The target is a bacterial RidA family protein: MSQKQLIFSNTTWEKKYAYARAVKIGNLVEVAGTTAVNDEGQIVGENDPYAQSIFIFQKIEKALREAGASLKDVIRTRVYITQAAFEEAAGKAHGETFADIFPASSMLVIQALINPKLLVEIEATAVITQA

The starting design is a 76-residue minibinder: SLEDNLFAFEIAGRLLRRARKYPPGDPEYEDLFRRLYSVLRAVGLDTEEDIEAVFRLAAENGVELSAADKAEIRRQ

Here is the predicted structure of the unmutated complex.
């Protein structure tokens, strides 16, 4: 039976709402929905959905690395944007990040994120292969 | 710093390599540099060493930065 491994970024929200930055079971890694908030609680890329998306992928990459995975292992992304107008920015950031990886992906326009200055949230699923 | 952020450094290099395929003023060149500036803003250029790393990265990827390009990078 594979042991469940929890990865934390040590934010107060993780403890308060009982969720992890990432969860690994066997070769499967699930990365929690990620937004462009830095370790000081500041928004990176205010009014800039491209910069927010790039910072989000930086955080996802770090979480994957701590789980023993990499972006190359990502098989699925879900991209949540707060306006249709942000599609191109988020899409370009995604394309640059996954240019030679090609995960399955969804992009959805949602009503809002909890903080209205957050324009993008992204979650990712990775599977570590041992072939 | 930019060099300490391997992900952002890799993305910036990819943008610069694509930008060299277009002359300055081309819509694609301008879009790629706009995205480059957004990456630089996201990681923060706090020291002269960070700025010099961007100049080095541009040279390594075949992009000759104008005085205006350099001024804009310093503004990030």
């Amino acid at each position: 039976m594979s042991q469940k491994q929890l990865i934390f970024s040590n934010t107060t929200w993780e403890k308060k709402y009982a969720y992890a930055r990432a969860v690994k079971i066997g070769n499967l890694v699930e990365v929690a929905g990620t937004t462009a908030v830095n370790d000081e609680g500041q928004i990176v890329g205010e009014n800039d959905p491209y910069a927010q998306s790039i910072f989000i992928f930086q955080k996802i990459e770090k979480a994957l690395r701590e789980a023993g995975a990499s972006l190359k292992d990502v098989i699925r992304t879900r991209v949540y944007i707060t306006q249709a107008a942000f599609e191109e920015a988020a899409g370009k950031a995604h394309g640059e990040t996954f240019a030679d990886i090609f995960p399955a992906s969804s992009m959805l326009v949602i009503q809002a994120l909890i903080n209205p200055k957050l324009l993008v949230e992204i979650e990712a699923t990775a599977v570590i292969t041992q072939a | 710093s930019l060099e300490d952020n391997l992900f952002a450094f890799e993305i910036a290099g990819r943008l610069l390599r694509r930008a060299r395929k277009y002359p300055p003023g081309d819509p694609e060149y301008e879009d790629l540099f706009r995205r480059l500036y957004s990456v630089l803003r996201a990681v923060g250029l706090d020291t002269e060493e960070d700025i010099e790393a961007v100049f080095r990265l541009a040279a390594e990827n075949g992009v000759e930065l104008s005085a205006a390009d350099k001024a804009e990078i310093r503004r990030q």

The site is mostly helical. The binder's first helix lies against a largely hydrophobic patch formed by target I54, F57, Q58, L71 and T97, and runs on past target E96. Its second helix covers target Y50, with the target's charged D48, K92 and E96 around it. Every structure and effect described here comes from prediction, and none has been confirmed by experiment.

In the first round, the D31→Q variant is set against the starting sequence, our working design for now, and its predicted binding is weaker. D31, on the binder's second helix, forms a salt bridge with target K92. Glutamine has no charge to offer that lysine, which probably explains the loss, though the variant cannot be placed reliably on the target.

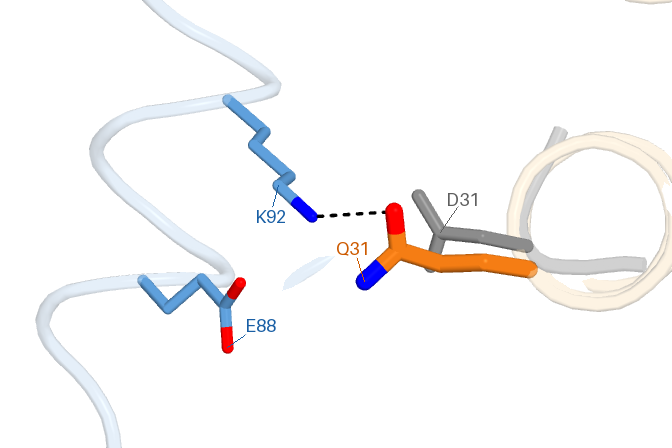
D31→Q beside target E88 and K92, with the old side chain in gray, the new one in orange and target residues in blue. In every panel, a dashed line is a polar contact in that particular model; the text counts only contacts that most of the models share.

When it comes to F7→S, predicted binding gets much worse. From the first helix, the binder's phenylalanine rests against target I54, F57, Q58, L71 and T97. Serine seems too small and polar to cover that surface, and no convincing bound arrangement emerges.

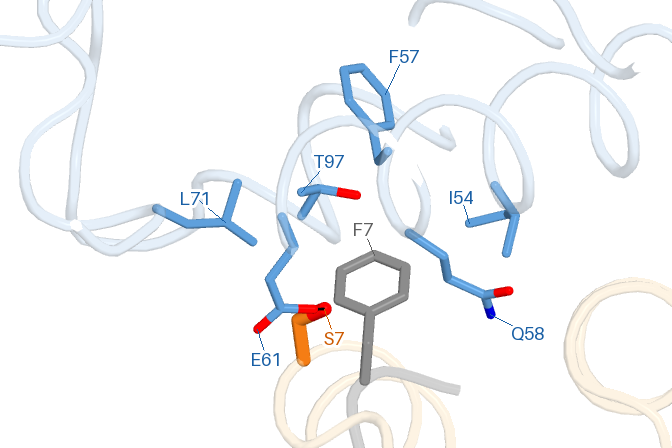
F7→S among target I54, F57, Q58, E61, L71 and T97.

Next is R14→Q, and modelled binding is essentially unaffected. Binder R14, also on the first helix, hydrogen bonds to the backbone of target E96. Glutamine keeps that bond and leans against E96 as well, so a positive charge appears dispensable here. With nothing gained, the working design keeps arginine.

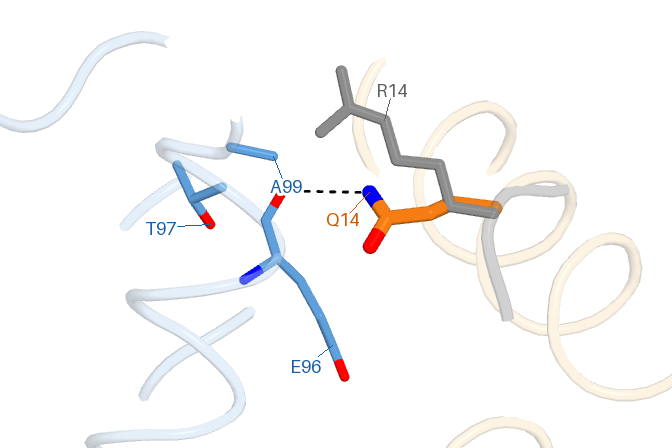
R14→Q near target E96, T97 and A99.

The modelled complex suggests that R14→D greatly loosens binding. Its geometry is uncertain, but aspartate cannot donate the hydrogen bond that arginine and glutamine make to the target backbone, and it would bring a negative charge close to target E96.

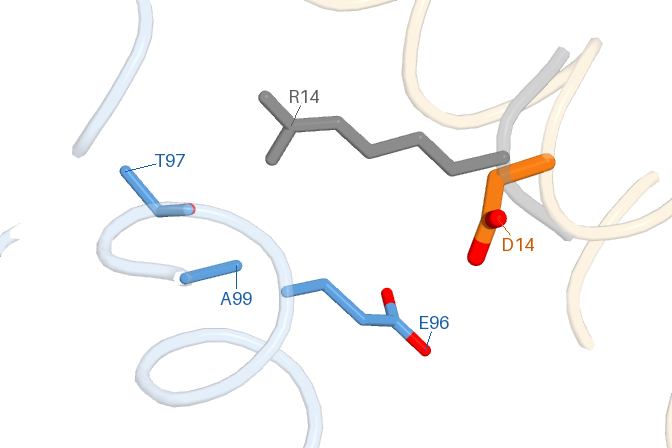
R14→D near target E96, T97 and A99.

Set against the working design, the L15→H variant is predicted to bind less well. Binder L15, on the first helix, lies against target E96, presumably along the nonpolar part of the glutamate. A polar, flat histidine may fit less comfortably there, although its contacts cannot be assigned with confidence.

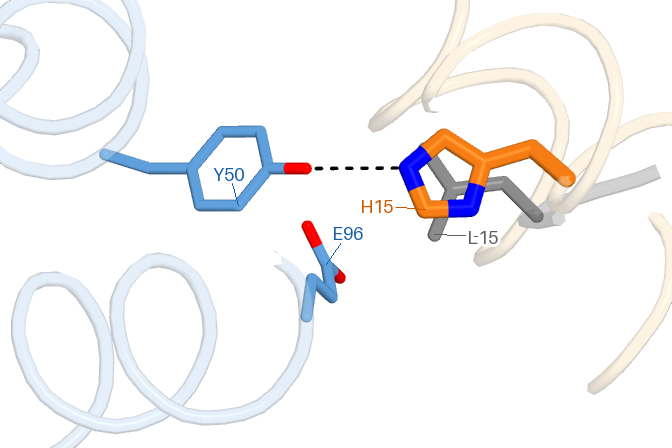
L15→H with target Y50 and E96.

With S38→L, expected binding drops sharply. Binder S38, on the second helix, hydrogen bonds to target D48 and sits against target Y50. The variant has no dependable placement; leucine cannot make that bond and may be too bulky for the space.

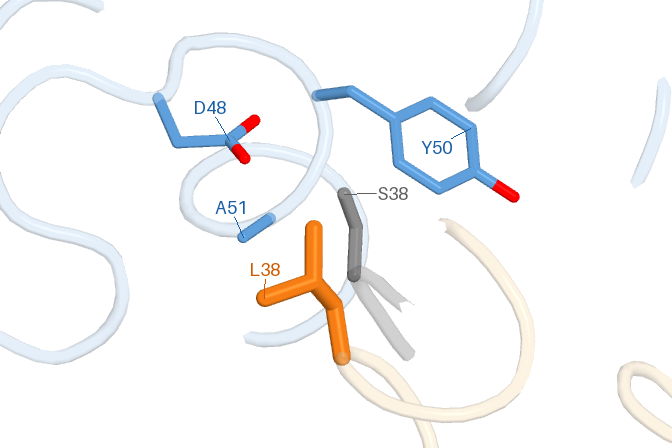
S38→L beside target D48, Y50 and A51.

The next round examines F7→V, which diminishes predicted binding. Valine is hydrophobic, but probably too short to span target I54, F57 and L71 as the ring does. The complex is poorly defined, yet the penalty is milder than with serine, suggesting that nonpolar character counts for something.

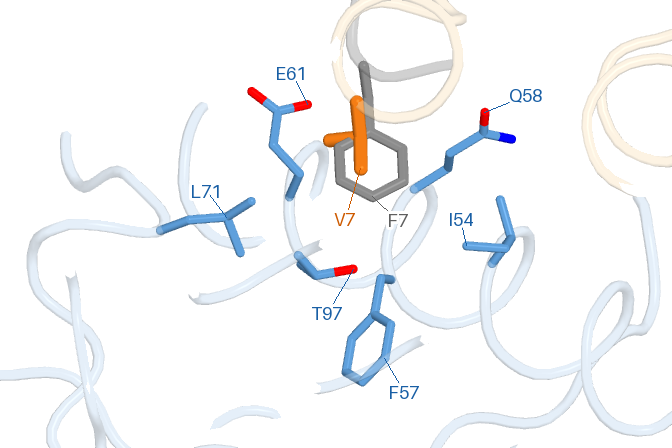
F7→V among target I54, F57, Q58, E61, L71 and T97.

Modelling suggests that F7→K loosens binding severely. Lysine has length, but it would put a charge into the hydrophobic patch that the ring covers, a likely reason why the binder finds no clear position.

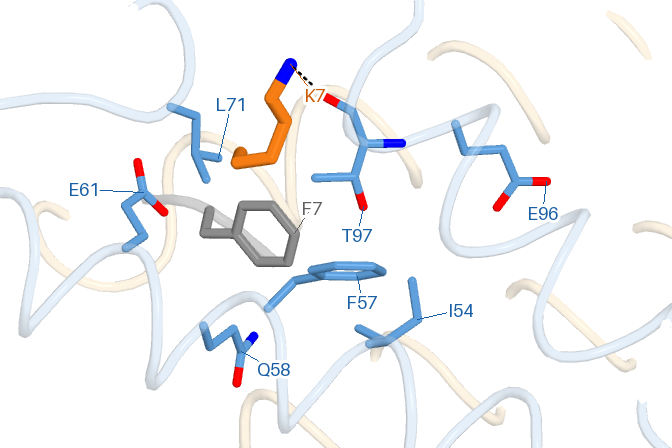
F7→K with target residues including I54, F57, Q58, L71 and T97.

The S38→V variant is about level with the working design in predicted binding. Valine gives up the hydrogen bond to target D48 but touches both Y50 and A51. Elsewhere, binder R14 picks up target A99, while binder R41 loses its salt bridge to D48. The serine's bond thus looks replaceable, which points to size as leucine's problem. Serine stays.

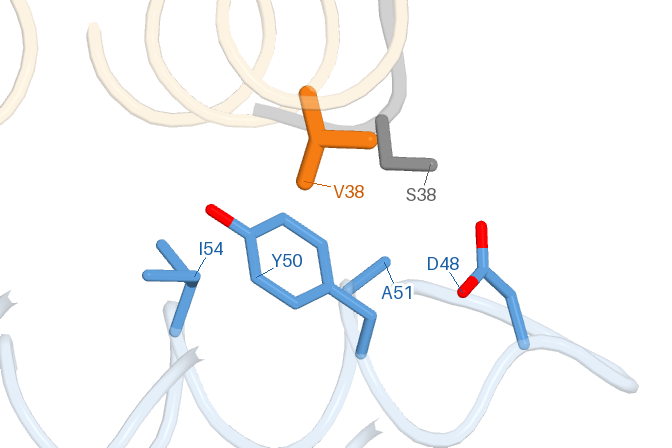
S38→V beside target D48, Y50, A51 and I54.

As for R35→A, computed binding gets far worse. Binder R35 extends from the second helix along target Y50 and K92 and forms a salt bridge with target E96, despite the like charge of K92 nearby. Alanine would supply neither that packing nor the charge, and its binding mode is unresolved.

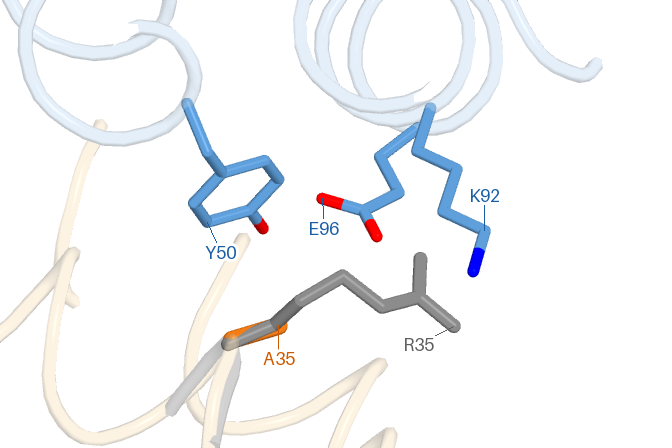
R35→A laid onto the earlier design's pose, with target Y50, K92 and E96.

Here the mutation is D46→N, and predicted binding is enhanced. This binder loop position makes no consistent contact with the target as either residue. New contacts appear elsewhere, between binder R14 and target A99 and between binder A42 and target A51. Removing the charge may help the helices settle, but any such effect is indirect. N46 joins the working design.

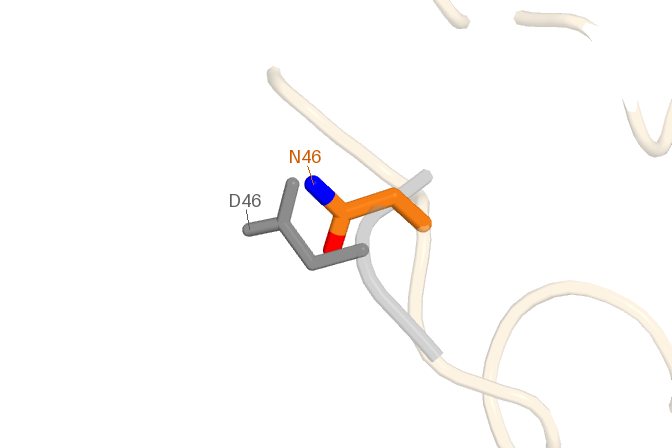
D46→N, with no target residue close enough to be drawn.

The prediction for R35→K is much looser binding than in the updated working design, with no trustworthy placement. Since lysine keeps the positive charge, charge alone seems insufficient. Arginine's reach and flat guanidinium group may be what let it lie on target Y50 while pairing with target E96.

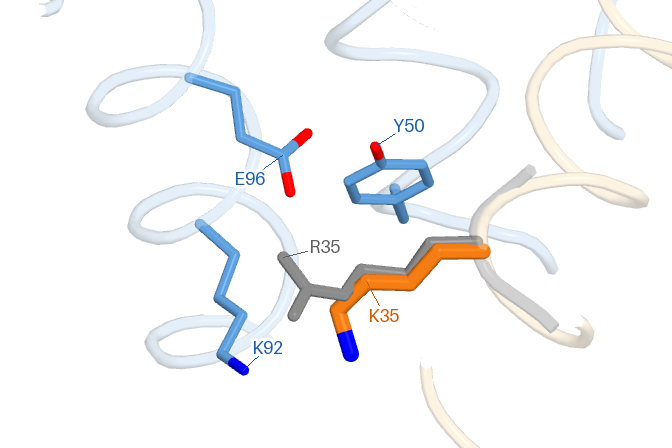
R35→K with target Y50, K92 and E96.

R14→D is tried again, now alongside N46, and its computed binding is far inferior. The arginine it replaces now touches target A99 as well as bonding to the E96 backbone. The variant again cannot be positioned reliably, plausibly because of the same missing donor and charge repulsion.

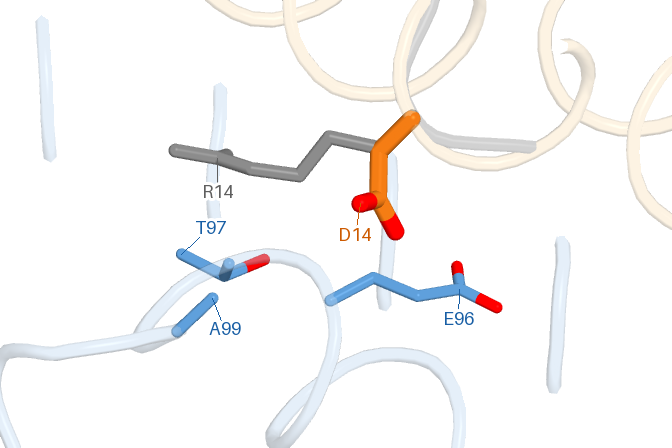
R14→D laid onto the earlier design's pose, with target E96, T97 and A99.

When it comes to L32→Y, predicted binding gets better. Neither leucine nor tyrosine at this position on the binder's second helix touches the target consistently, so the contacts do not explain the gain. Y32 is carried forward with N46.

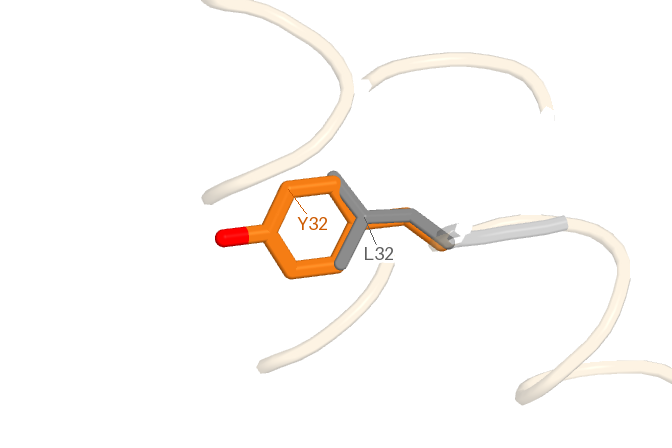
L32→Y, with no target residue near enough to show.

This round examines R14→K, and modelled binding is diminished. Lysine keeps the hydrogen bond to the target E96 backbone but loses arginine's packing against E96 and A99. A backbone hydrogen bond between binder D4 and target Q58 also disappears. Either loss could contribute in this design, and arginine remains.

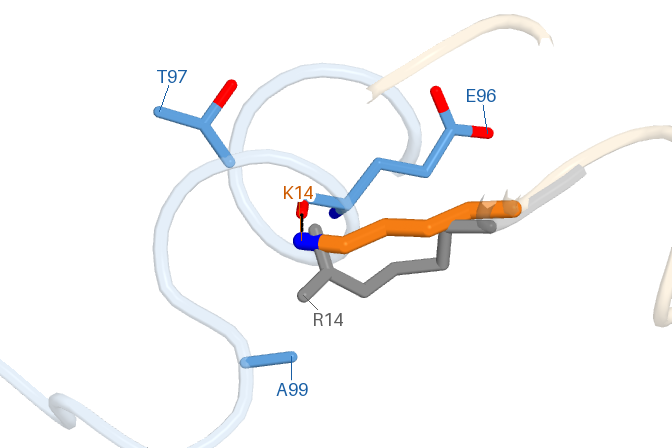
R14→K near target E96, T97 and A99.

The modelled complex suggests that L6→A leaves binding about where it is. Although it neighbours F7 on the binder's first helix, this position has no lasting contact with the target before or after the mutation, which is not kept.

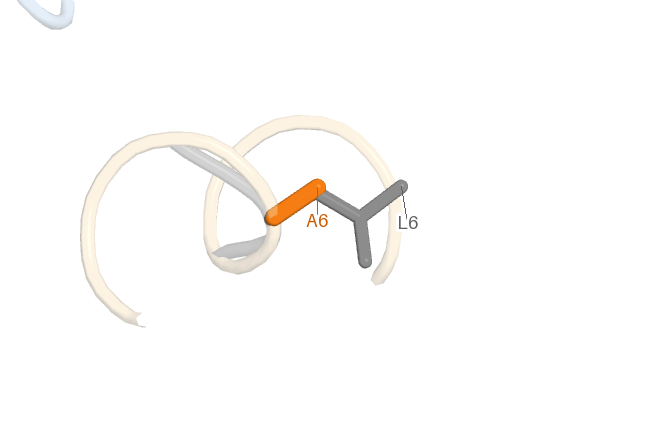
L6→A, with no target residue within drawing range.

Set against the working design, the V43→F variant has superior predicted binding. On the binder's second helix, valine reaches only target Q58, whereas phenylalanine lies against I54, F55 and Q58. Binder F7 regains contact with target I54, and binder I11 joins it. In exchange, binder V39 leaves I54, binder A42 leaves target A51, and the backbone hydrogen bond between binder D4 and Q58 is lost. The broader hydrophobic coverage appears to outweigh these losses, and F43 is kept.

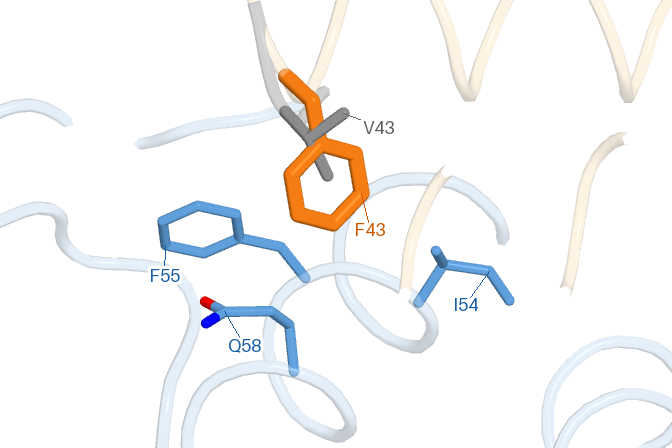
V43→F beside target I54, F55 and Q58.

With L15→A, expected binding gets worse. Alanine no longer reaches target E96, binder R14 loses its packing against E96 and A99, and binder S38 comes away from target Y50. New hydrogen bonds link binder D4, N5 and A8 to target Q58 but apparently do not compensate. Taken with the histidine result, this suggests that leucine helps seat this part of the helix.

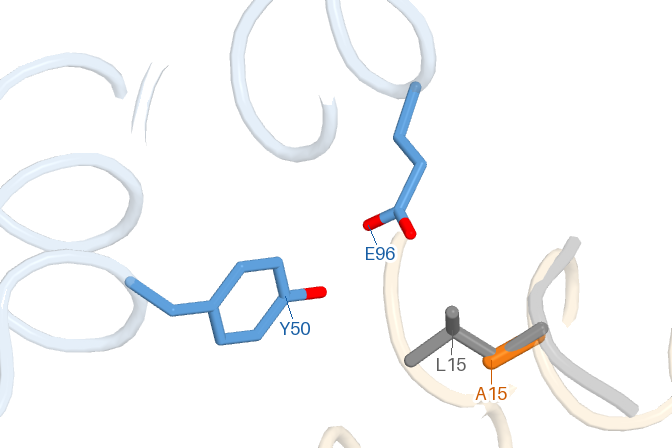
L15→A with target Y50 and E96.

Here R14→K is examined with F43 in place, and predicted binding is essentially unaffected. Lysine again keeps the bond to the target E96 backbone and loses the packing against E96 and A99. The same local change now costs little, perhaps because F43 steadies the interface. The mutation is not adopted.

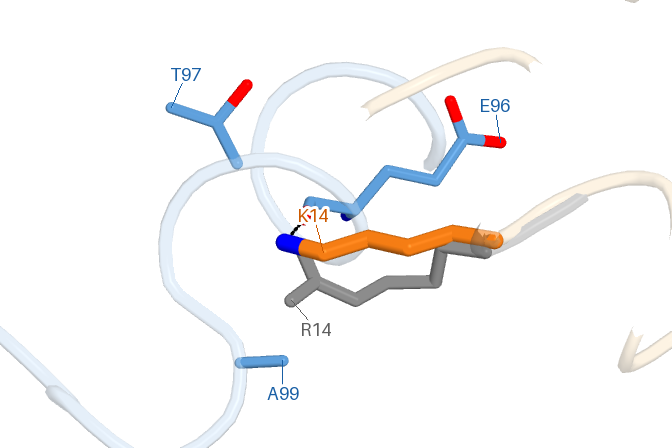
R14→K shown with target E96, T97 and A99.

The best design overall carries L32→Y, V43→F and D46→N, and is predicted to bind far better than the start, with a confidently modelled interface: SLEDNLFAFEIAGRLLRRARKYPPGDPEYEDYFRRLYSVLRAFGLNTEEDIEAVFRLAAENGVELSAADKAEIRRQ

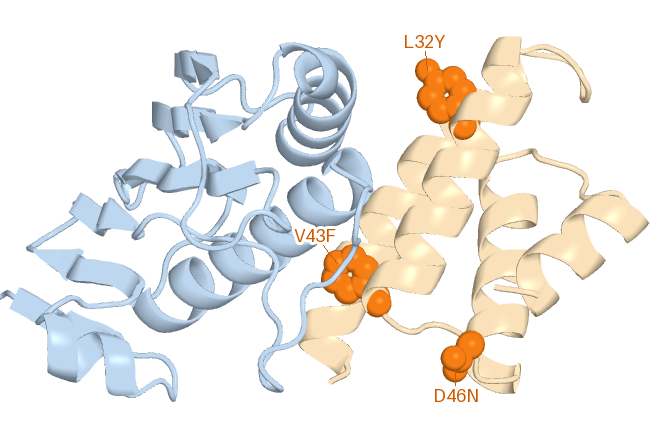
The whole final complex, with the target in pale blue, the binder in pale orange and side chains that differ from the start as orange spheres.

Against this target, the predictions favor large aromatic side chains over the patch around target I54: binder F7 toward F57 and L71, and binder F43 toward F55 and Q58. At the charged end of the site, they favor binder R35 lying across target Y50 to reach E96, binder D31 paired with target K92, and binder L15 resting on E96. Binder position 14 wants a hydrogen bond donor for the E96 backbone; arginine serves throughout, glutamine matches it in the starting design, and lysine depends on context. Position 38 suits a compact residue, serine or valine, against target Y50. Binder Y32 and N46 help without steady target contacts, for reasons that remain unclear.

The predictions argue against a small or charged residue at binder position 7, aspartate at 14, histidine or alanine at 15, glutamine in place of the acid at 31, the bulk of leucine at 38, and replacing R35, even with lysine.